# Interface mutations in a minibinder designed against a DUF2384 protein

The target was a DUF2384 domain-containing protein from a Chloroflexota bacterium, and the sequence used may represent a single domain.

Target sequence: MTVASPYADEVRRVRALGIETGDIARATGAAMATVTSWIRSERRPSAGYRDRLMDLVAIVDRLATTMDEAYVPLWLNKPIPALGDERPLIAIRKGRYRDVSRLVAELENSSFA

The site comprised the target's helices and loops from about A64 to P81, together with the C-terminal stretch from E106 to A113. The starting binder was a helical protein of 84 residues.

Starting sequence: SKDEEAVKELKALLDELLDAKDAAAVKETIAKLKAFLKKVAKSKPNSEKYQKVKKNALFQIHIYLTMSPDDRKEFAEHAKKLLQ

Backbone model:
Amino acid sequence: MTVASPYADEVRRVRALGIETGDIARATGAAMATVTSWIRSERRPSAGYRDRLMDLVAIVDRLATTMDEAYVPLWLNKPIPALGDERPLIAIRKGRYRDVSRLVAELENSSFA
Amino acid sequence: SKDEEAVKELKALLDELLDAKDAAAVKETIAKLKAFLKKVAKSKPNSEKYQKVKKNALFQIHIYLTMSPDDRKEFAEHAKKLLQ
């Protein structure tokens, strides 16, 4: 197992969609410097950070199929009434992936008029 | 083509939504968008350009129905850029 792991690739891919390092830090609960160490393949995320990172990646991938990529970081940072006025990034940090995933599913299904 | 005509009309209706000044104009324009999308679905338009504009229109309908004017402002700004 190497330090150069798929997590660095996932973080870089999410950033290419416009998700900033600070947004990743907010979603994972990690410090900015910790996220940077993942990008540089200097450290691997611990189990808790890893789970929230992969939850974020899964949500981002789904959002990118339902909306223009420019909207993805904006949507993740806006309070949403269906989440109790919580931002999706913070909901992911708090372990509410299923709630965010359900909302994304509603967006996916609304593409049919 | 039919797809090009649908793209033109969708862009016009989306622009009308983005320029709506009050809740009544928003409601009316959303109804026009939904009716148009239902009408053109009969011809099954499938071009990449049509699908992109349709996806953006459906997303803006979602934003306009679920977010306050202040919260949706940045999305509207991006949508206007995409229409160009």

All structures and binding effects described here were computed, and none is an experimental finding. Each round mutated the binder and compared it with the parent sequence, the best design up to that point.

## Helices 3 and 4 around target Y71

Round 1 combined K55R and F75L. In the binder, K55 of helix 3 had packed on target T66 and M67, and F75 of helix 4 on target Y71, L74, W75 and K78. The pair was predicted to be strongly deleterious. No reliable binding pose emerged. Leucine may have underfilled the space occupied by the ring, although a contribution from the bulkier arginine could not be excluded.

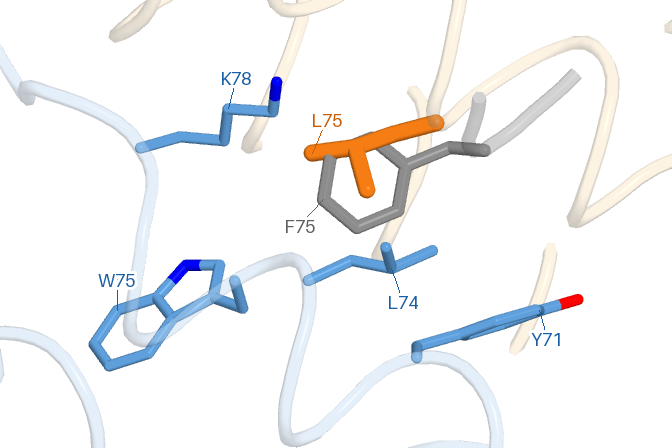
F75L beside target Y71, L74, W75 and K78, with the old side chain in gray, the new one in orange and target residues in blue. Each close-up shows one of several predicted models, with close polar atoms joined by dashes; the discussion ignores those that don't recur across predictions.

Round 2 introduced N56K and M67Q. Binder N56, in helix 3, had only grazed target D68 and Y71, while the binder's M67, in the following loop, lay against target K78 and I80. The predicted effect was severely damaging, and the complex could not be modelled with confidence. A polar amide may have been a poor partner for target I80, but the two mutations were not separated.

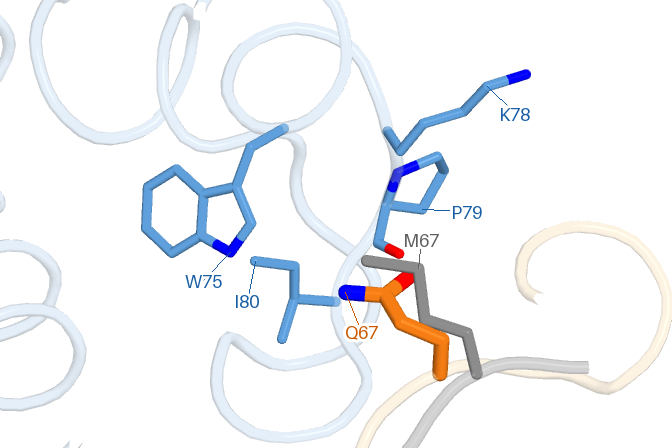
M67Q with target W75, K78, P79 and I80.

Round 3 paired N56H with L58I, both in helix 3. Like N56, L58 had made only marginal contact, in its case with target F112. Together the mutations were predicted to be highly advantageous, and the variant became the parent sequence. H56 packed on target D68 and Y71 and hydrogen-bonded to Y71, while I58 packed on target S110, S111 and F112. Binder L37 also gained contact with target F112, though binder L82 lost target Y71. Two loosely engaged positions now met separate parts of the site, and either or both could have supplied the gain.

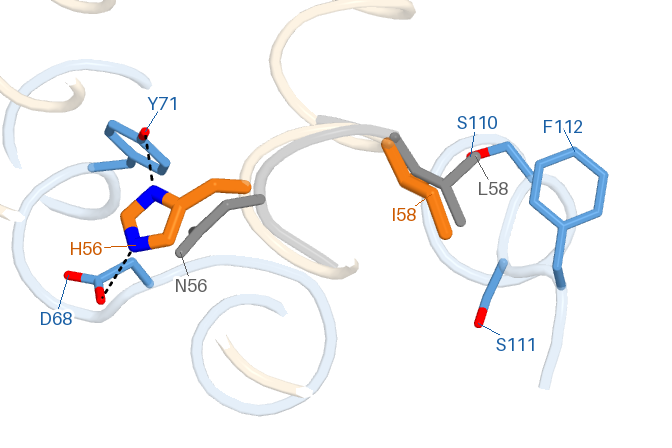
N56H and L58I with target D68, Y71, S110, S111 and F112.

In round 4, F59G and T66V altered helix 3. Binder F59 had rested on target M67, Y71 and L107, whereas binder T66 scarcely reached target P81. This combination was predicted to be very damaging, with no dependable pose. Glycine seemed the likelier cause, since it removed a ring bridging both segments of the site and tends to destabilize helices.

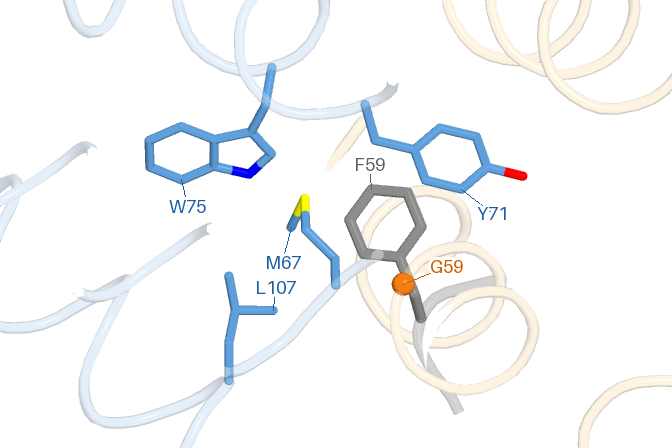
F59G with target M67, Y71, W75 and L107.

Round 5 made the single mutation H78L in helix 4, where the histidine had packed on target Y71 and L74. It was predicted to be beneficial and was carried forward. L78 packed on target A70 and Y71, binder L82 gained contact with the same residues, and binder D71 formed a salt bridge with target K78. Leucine probably suited this largely nonpolar surface better than a polar imidazole.

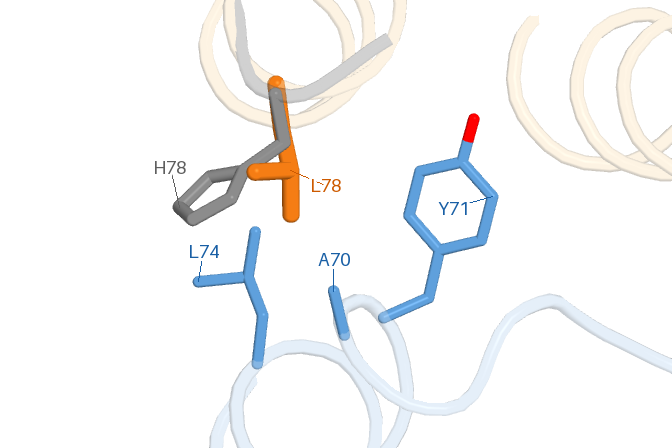
H78L with target A70, Y71 and L74.

Round 6 combined A41F in helix 2 with F59H. Binder A41 had contacted target A113, and F59 in the current parent sequence touched target M67, Y71 and W75. A strongly deleterious effect was predicted. The binder shifted on the target, F41 found no consistent partner, and H59 retained only target M67. Binder L82 also lost target A70 and Y71. Histidine may have been too small and polar to replace F59, or the added bulk at position 41 may have displaced the binder.

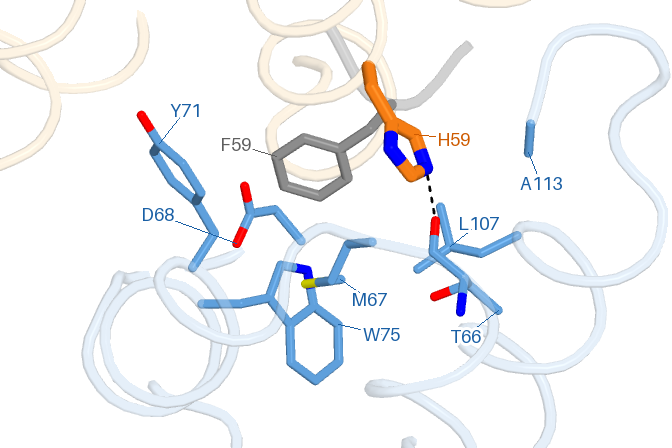
F59H with target T66, M67, D68, Y71, W75, L107 and A113.

## Helix 4 along the target's A70 to K78 segment

Round 7 introduced A79S and L82W. Binder A79 had lightly touched target Y71, and L82 had packed on target D68, A70 and Y71. The variant was predicted to be highly damaging. S79 hydrogen-bonded to target Y71 and binder K52 formed a salt bridge with target D68, but W82 made no stable contact and binder D71 lost its bridge to target K78. Either larger side chain may have fitted poorly, and the new polar contacts evidently did not compensate.

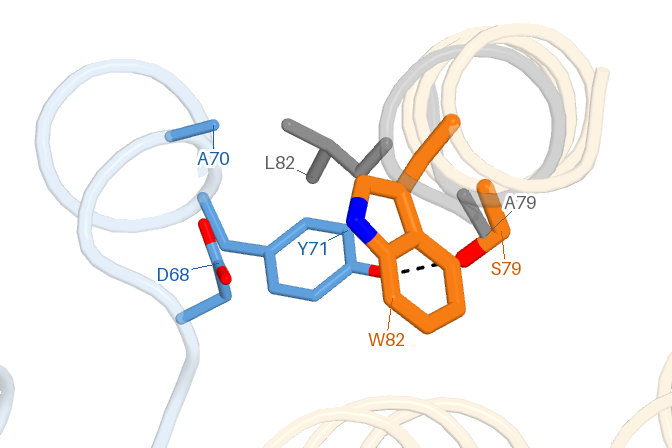
L82W and A79S with target D68, A70 and Y71.

In round 8, L78F replaced the leucine lying on target A70 and Y71. This mutation alone was predicted to be strongly deleterious. F78 touched the same residues, so the contacts did not explain the result. Since leucine outperformed both histidine and phenylalanine, the position may have favored an aliphatic shape over a flat ring.

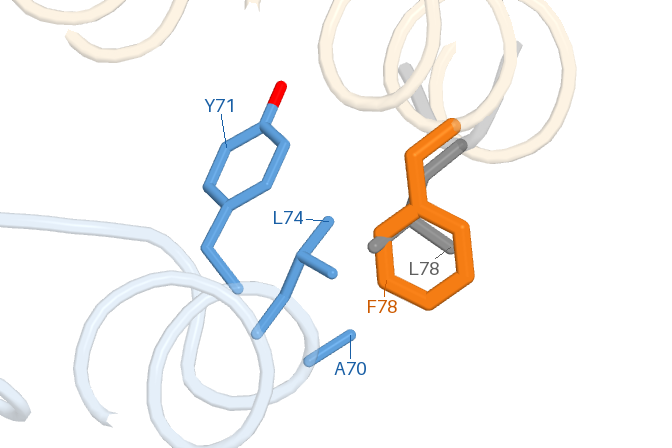
L78F with target A70, Y71 and L74.

Round 9 tested F75M, exchanging the ring that packed on target Y71, L74, W75 and K78. The prediction was again severely damaging. M75 kept target L74 and K78 but lost both aromatic partners. Binder M67 gained contact with target W75, while binder E74 lost target L74 and binder L82 lost target D68. Consistent with round 1, this suggested that position 75 needed aromatic packing, which hydrophobicity alone could not replace.

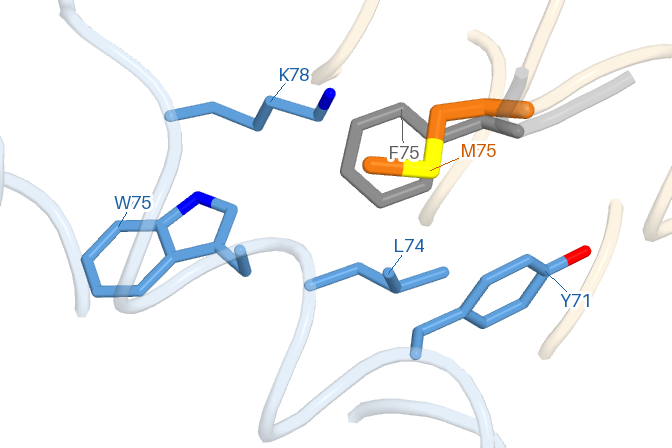
F75M with target Y71, L74, W75 and K78.

## The target's C-terminal stretch and the adjoining surface

Round 10 introduced K38R in helix 2, where the lysine had just brushed target F112. The mutation was predicted to be neutral and was not retained. R38 did pack on target F112, but this peripheral contact apparently added little.

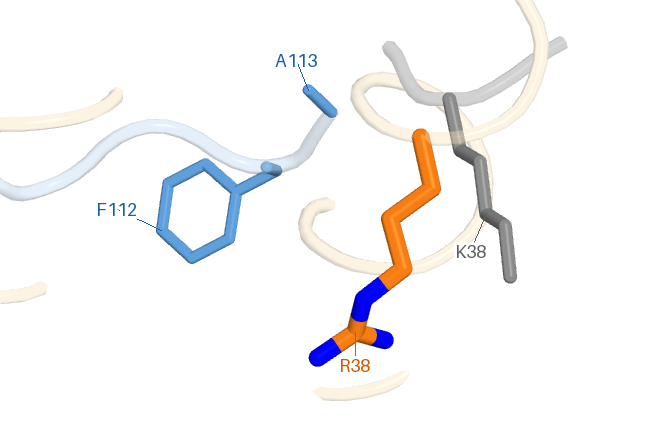
K38R with target F112 and A113.

Round 11 combined H62I and E74W. Binder H62, in helix 3, had packed on target L107, while E74, in helix 4, had packed on target L74 and formed a salt bridge with target K78. These mutations were predicted to be very deleterious, leaving no credible pose. Tryptophan necessarily removed the charge pairing, and the β-branched isoleucine may also have fitted badly, but their separate effects were unknown.

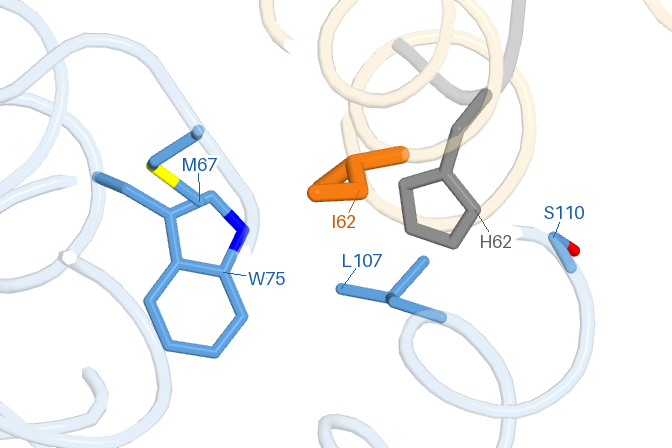
H62I with target M67, W75, L107 and S110.

In round 12, A79F replaced the helix 4 alanine that made slight contact with target Y71. It was predicted to be strongly damaging. F79 packed on target Y71, so no lost contact accounted for the decline. As the larger serine had also appeared in a poor variant, space beside the tyrosine may have been limited.

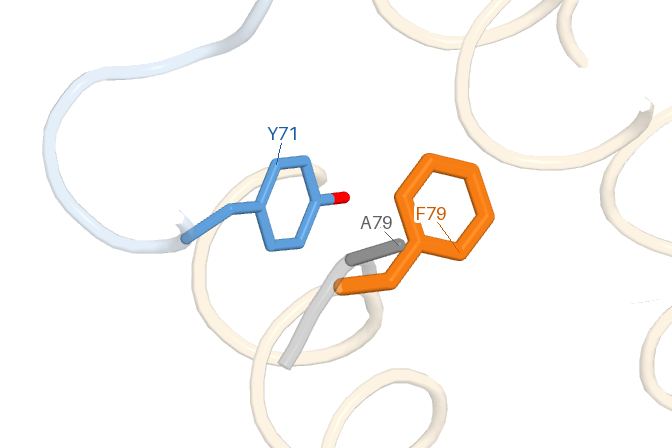
A79F with target Y71.

Round 13 paired L37N in helix 2 with F59K. Binder L37 had lain on target F112, and F59 on target M67, Y71 and W75. The outcome was predicted to be highly deleterious, and the binder could not be placed reliably. A charge in place of the central ring was a plausible cause. Every replacement of F59 had fared badly, though always alongside another mutation.

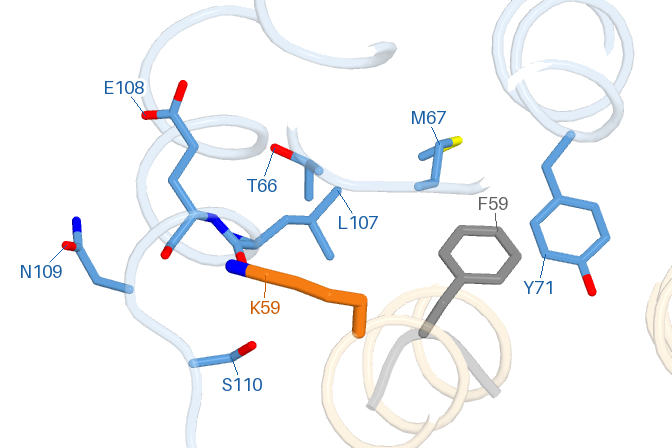
F59K with target T66, M67, Y71, L107, E108, N109 and S110.

Round 14 tested H62M at the position contacting target L107. Methionine was predicted to be tolerated, without a clear gain, and the parent sequence was kept. M62 packed on target L107 and S110, while binder E74 gained packing on target K78 and binder L82 lost target D68. Histidine therefore appeared dispensable, at least when replaced by a flexible, unbranched side chain.

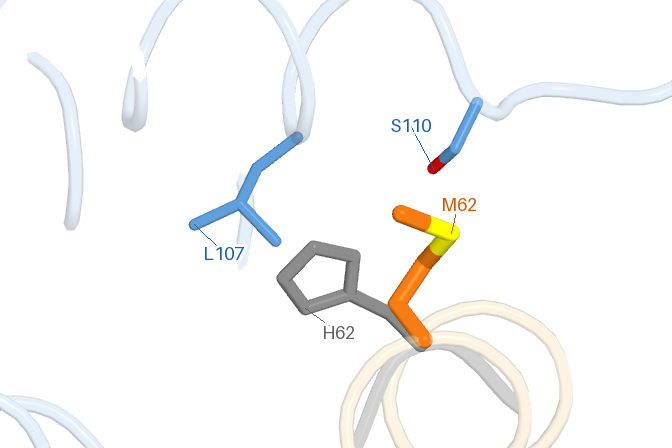
H62M with target L107 and S110.

Round 15 introduced K54M in helix 3, where the lysine had only skimmed target S111. It was predicted to be severely deleterious, and no convincing pose was obtained. So slight a contact did not explain the effect. The charge may have mattered near the target's C-terminus or within the binder itself.

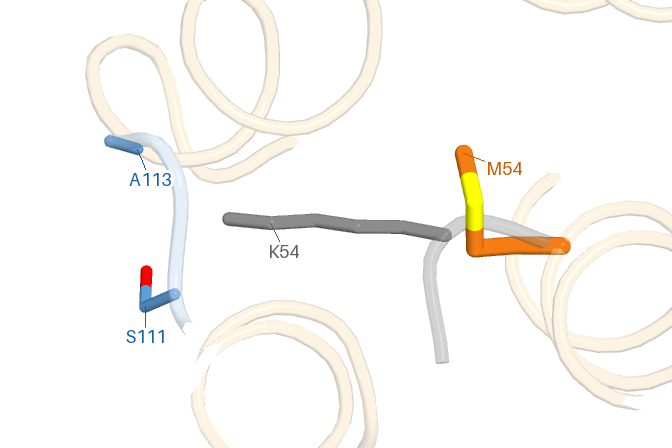
K54M, overlaid on the earlier design's pose, with target S111 and A113.

## The flanks at target F112 and Y71

Round 16 combined L37K and A79G. Binder L37 had packed on target F112, and A79 had been in marginal contact with target Y71. The pair was predicted to be advantageous and entered the parent sequence. K37 still packed on target F112, and G79 remained barely in touch with Y71. Binder F36 and K54 gained contact with target F112, and binder K34 moved from F112 to A113. Binder F59 lost target W75, and binder M67 lost target K78. Lysine's aliphatic stem may have substituted for leucine, and glycine may have eased crowding at target Y71, but neither was tested alone.

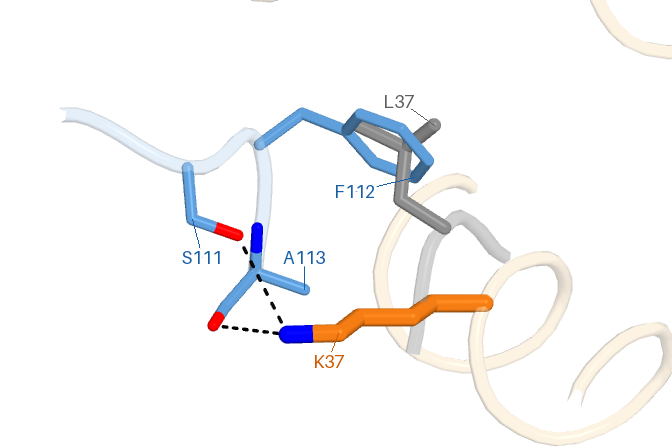
L37K with target S111, F112 and A113.

Round 17 introduced D70E and L82V in helix 4. Binder D70 had no persistent target contact, whereas L82 had packed on target D68, A70 and Y71. The predicted effect was neutral, and neither mutation was adopted. E70 also stayed clear of the target, and V82 only grazed target D68 and A70. Binder L78 gained target L74, while binder M67 lost target W75. Position 82 seemed to tolerate a smaller aliphatic residue.

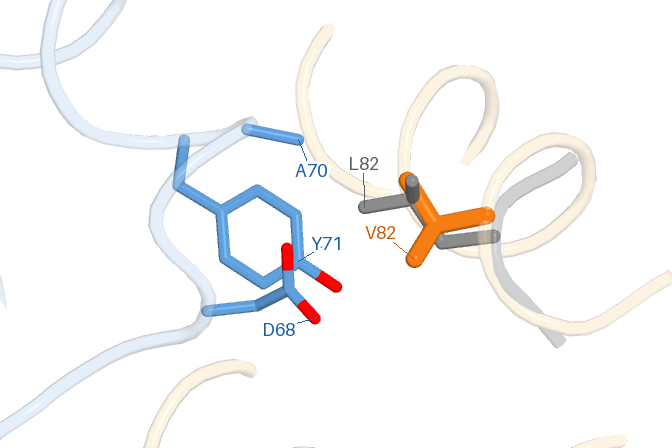
L82V with target D68, A70 and Y71.

## The resulting interface

The best design came from round 16 and carried L37K, N56H, L58I, H78L and A79G. It was predicted to bind far better than the starting design, with a confidently modelled interface.

Final sequence: SKDEEAVKELKALLDELLDAKDAAAVKETIAKLKAFKKKVAKSKPNSEKYQKVKKHAIFQIHIYLTMSPDDRKEFAELGKKLLQ

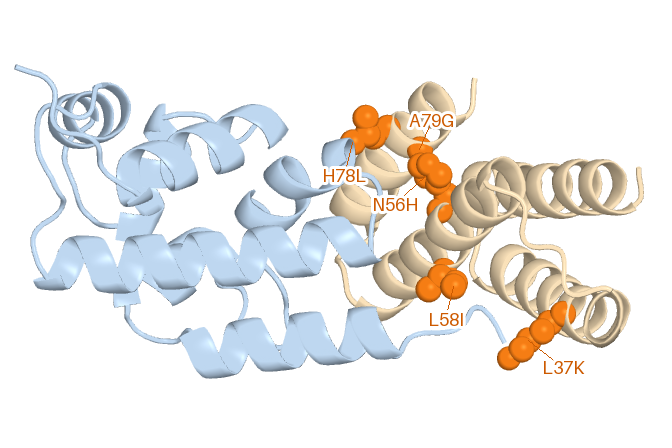
The final complex, with the target in pale blue, the binder in pale orange and side chains that differ from the start as orange spheres.

The predictions favored a binder that surrounded target Y71. Phenylalanines at binder positions 59 and 75 formed the core, with the firmer evidence for F75. Binder H56 and Q60 hydrogen-bonded to the tyrosine, and L78 and L82 supplied aliphatic packing. Position 79 appeared best kept to glycine or alanine.

At the target's C-terminal stretch, the favored design gathered binder F36, K37, K54, I58 and I61 around F112, while position 62 accepted histidine or methionine against target L107. Elsewhere, the acidic binder residues D71 and E74 paired with target K78, binder M67 covered target W75 and I80, and binder K55 hydrogen-bonded to the backbone of target T65.

The predictions argued against methionine at binder positions 54 and 75 and phenylalanine at 78 and 79. Less directly, they disfavored small or polar residues at 59 and tryptophan at 74 or 82. An added contact did not by itself improve predicted binding, and side-chain shape appeared to matter as much as hydrophobicity.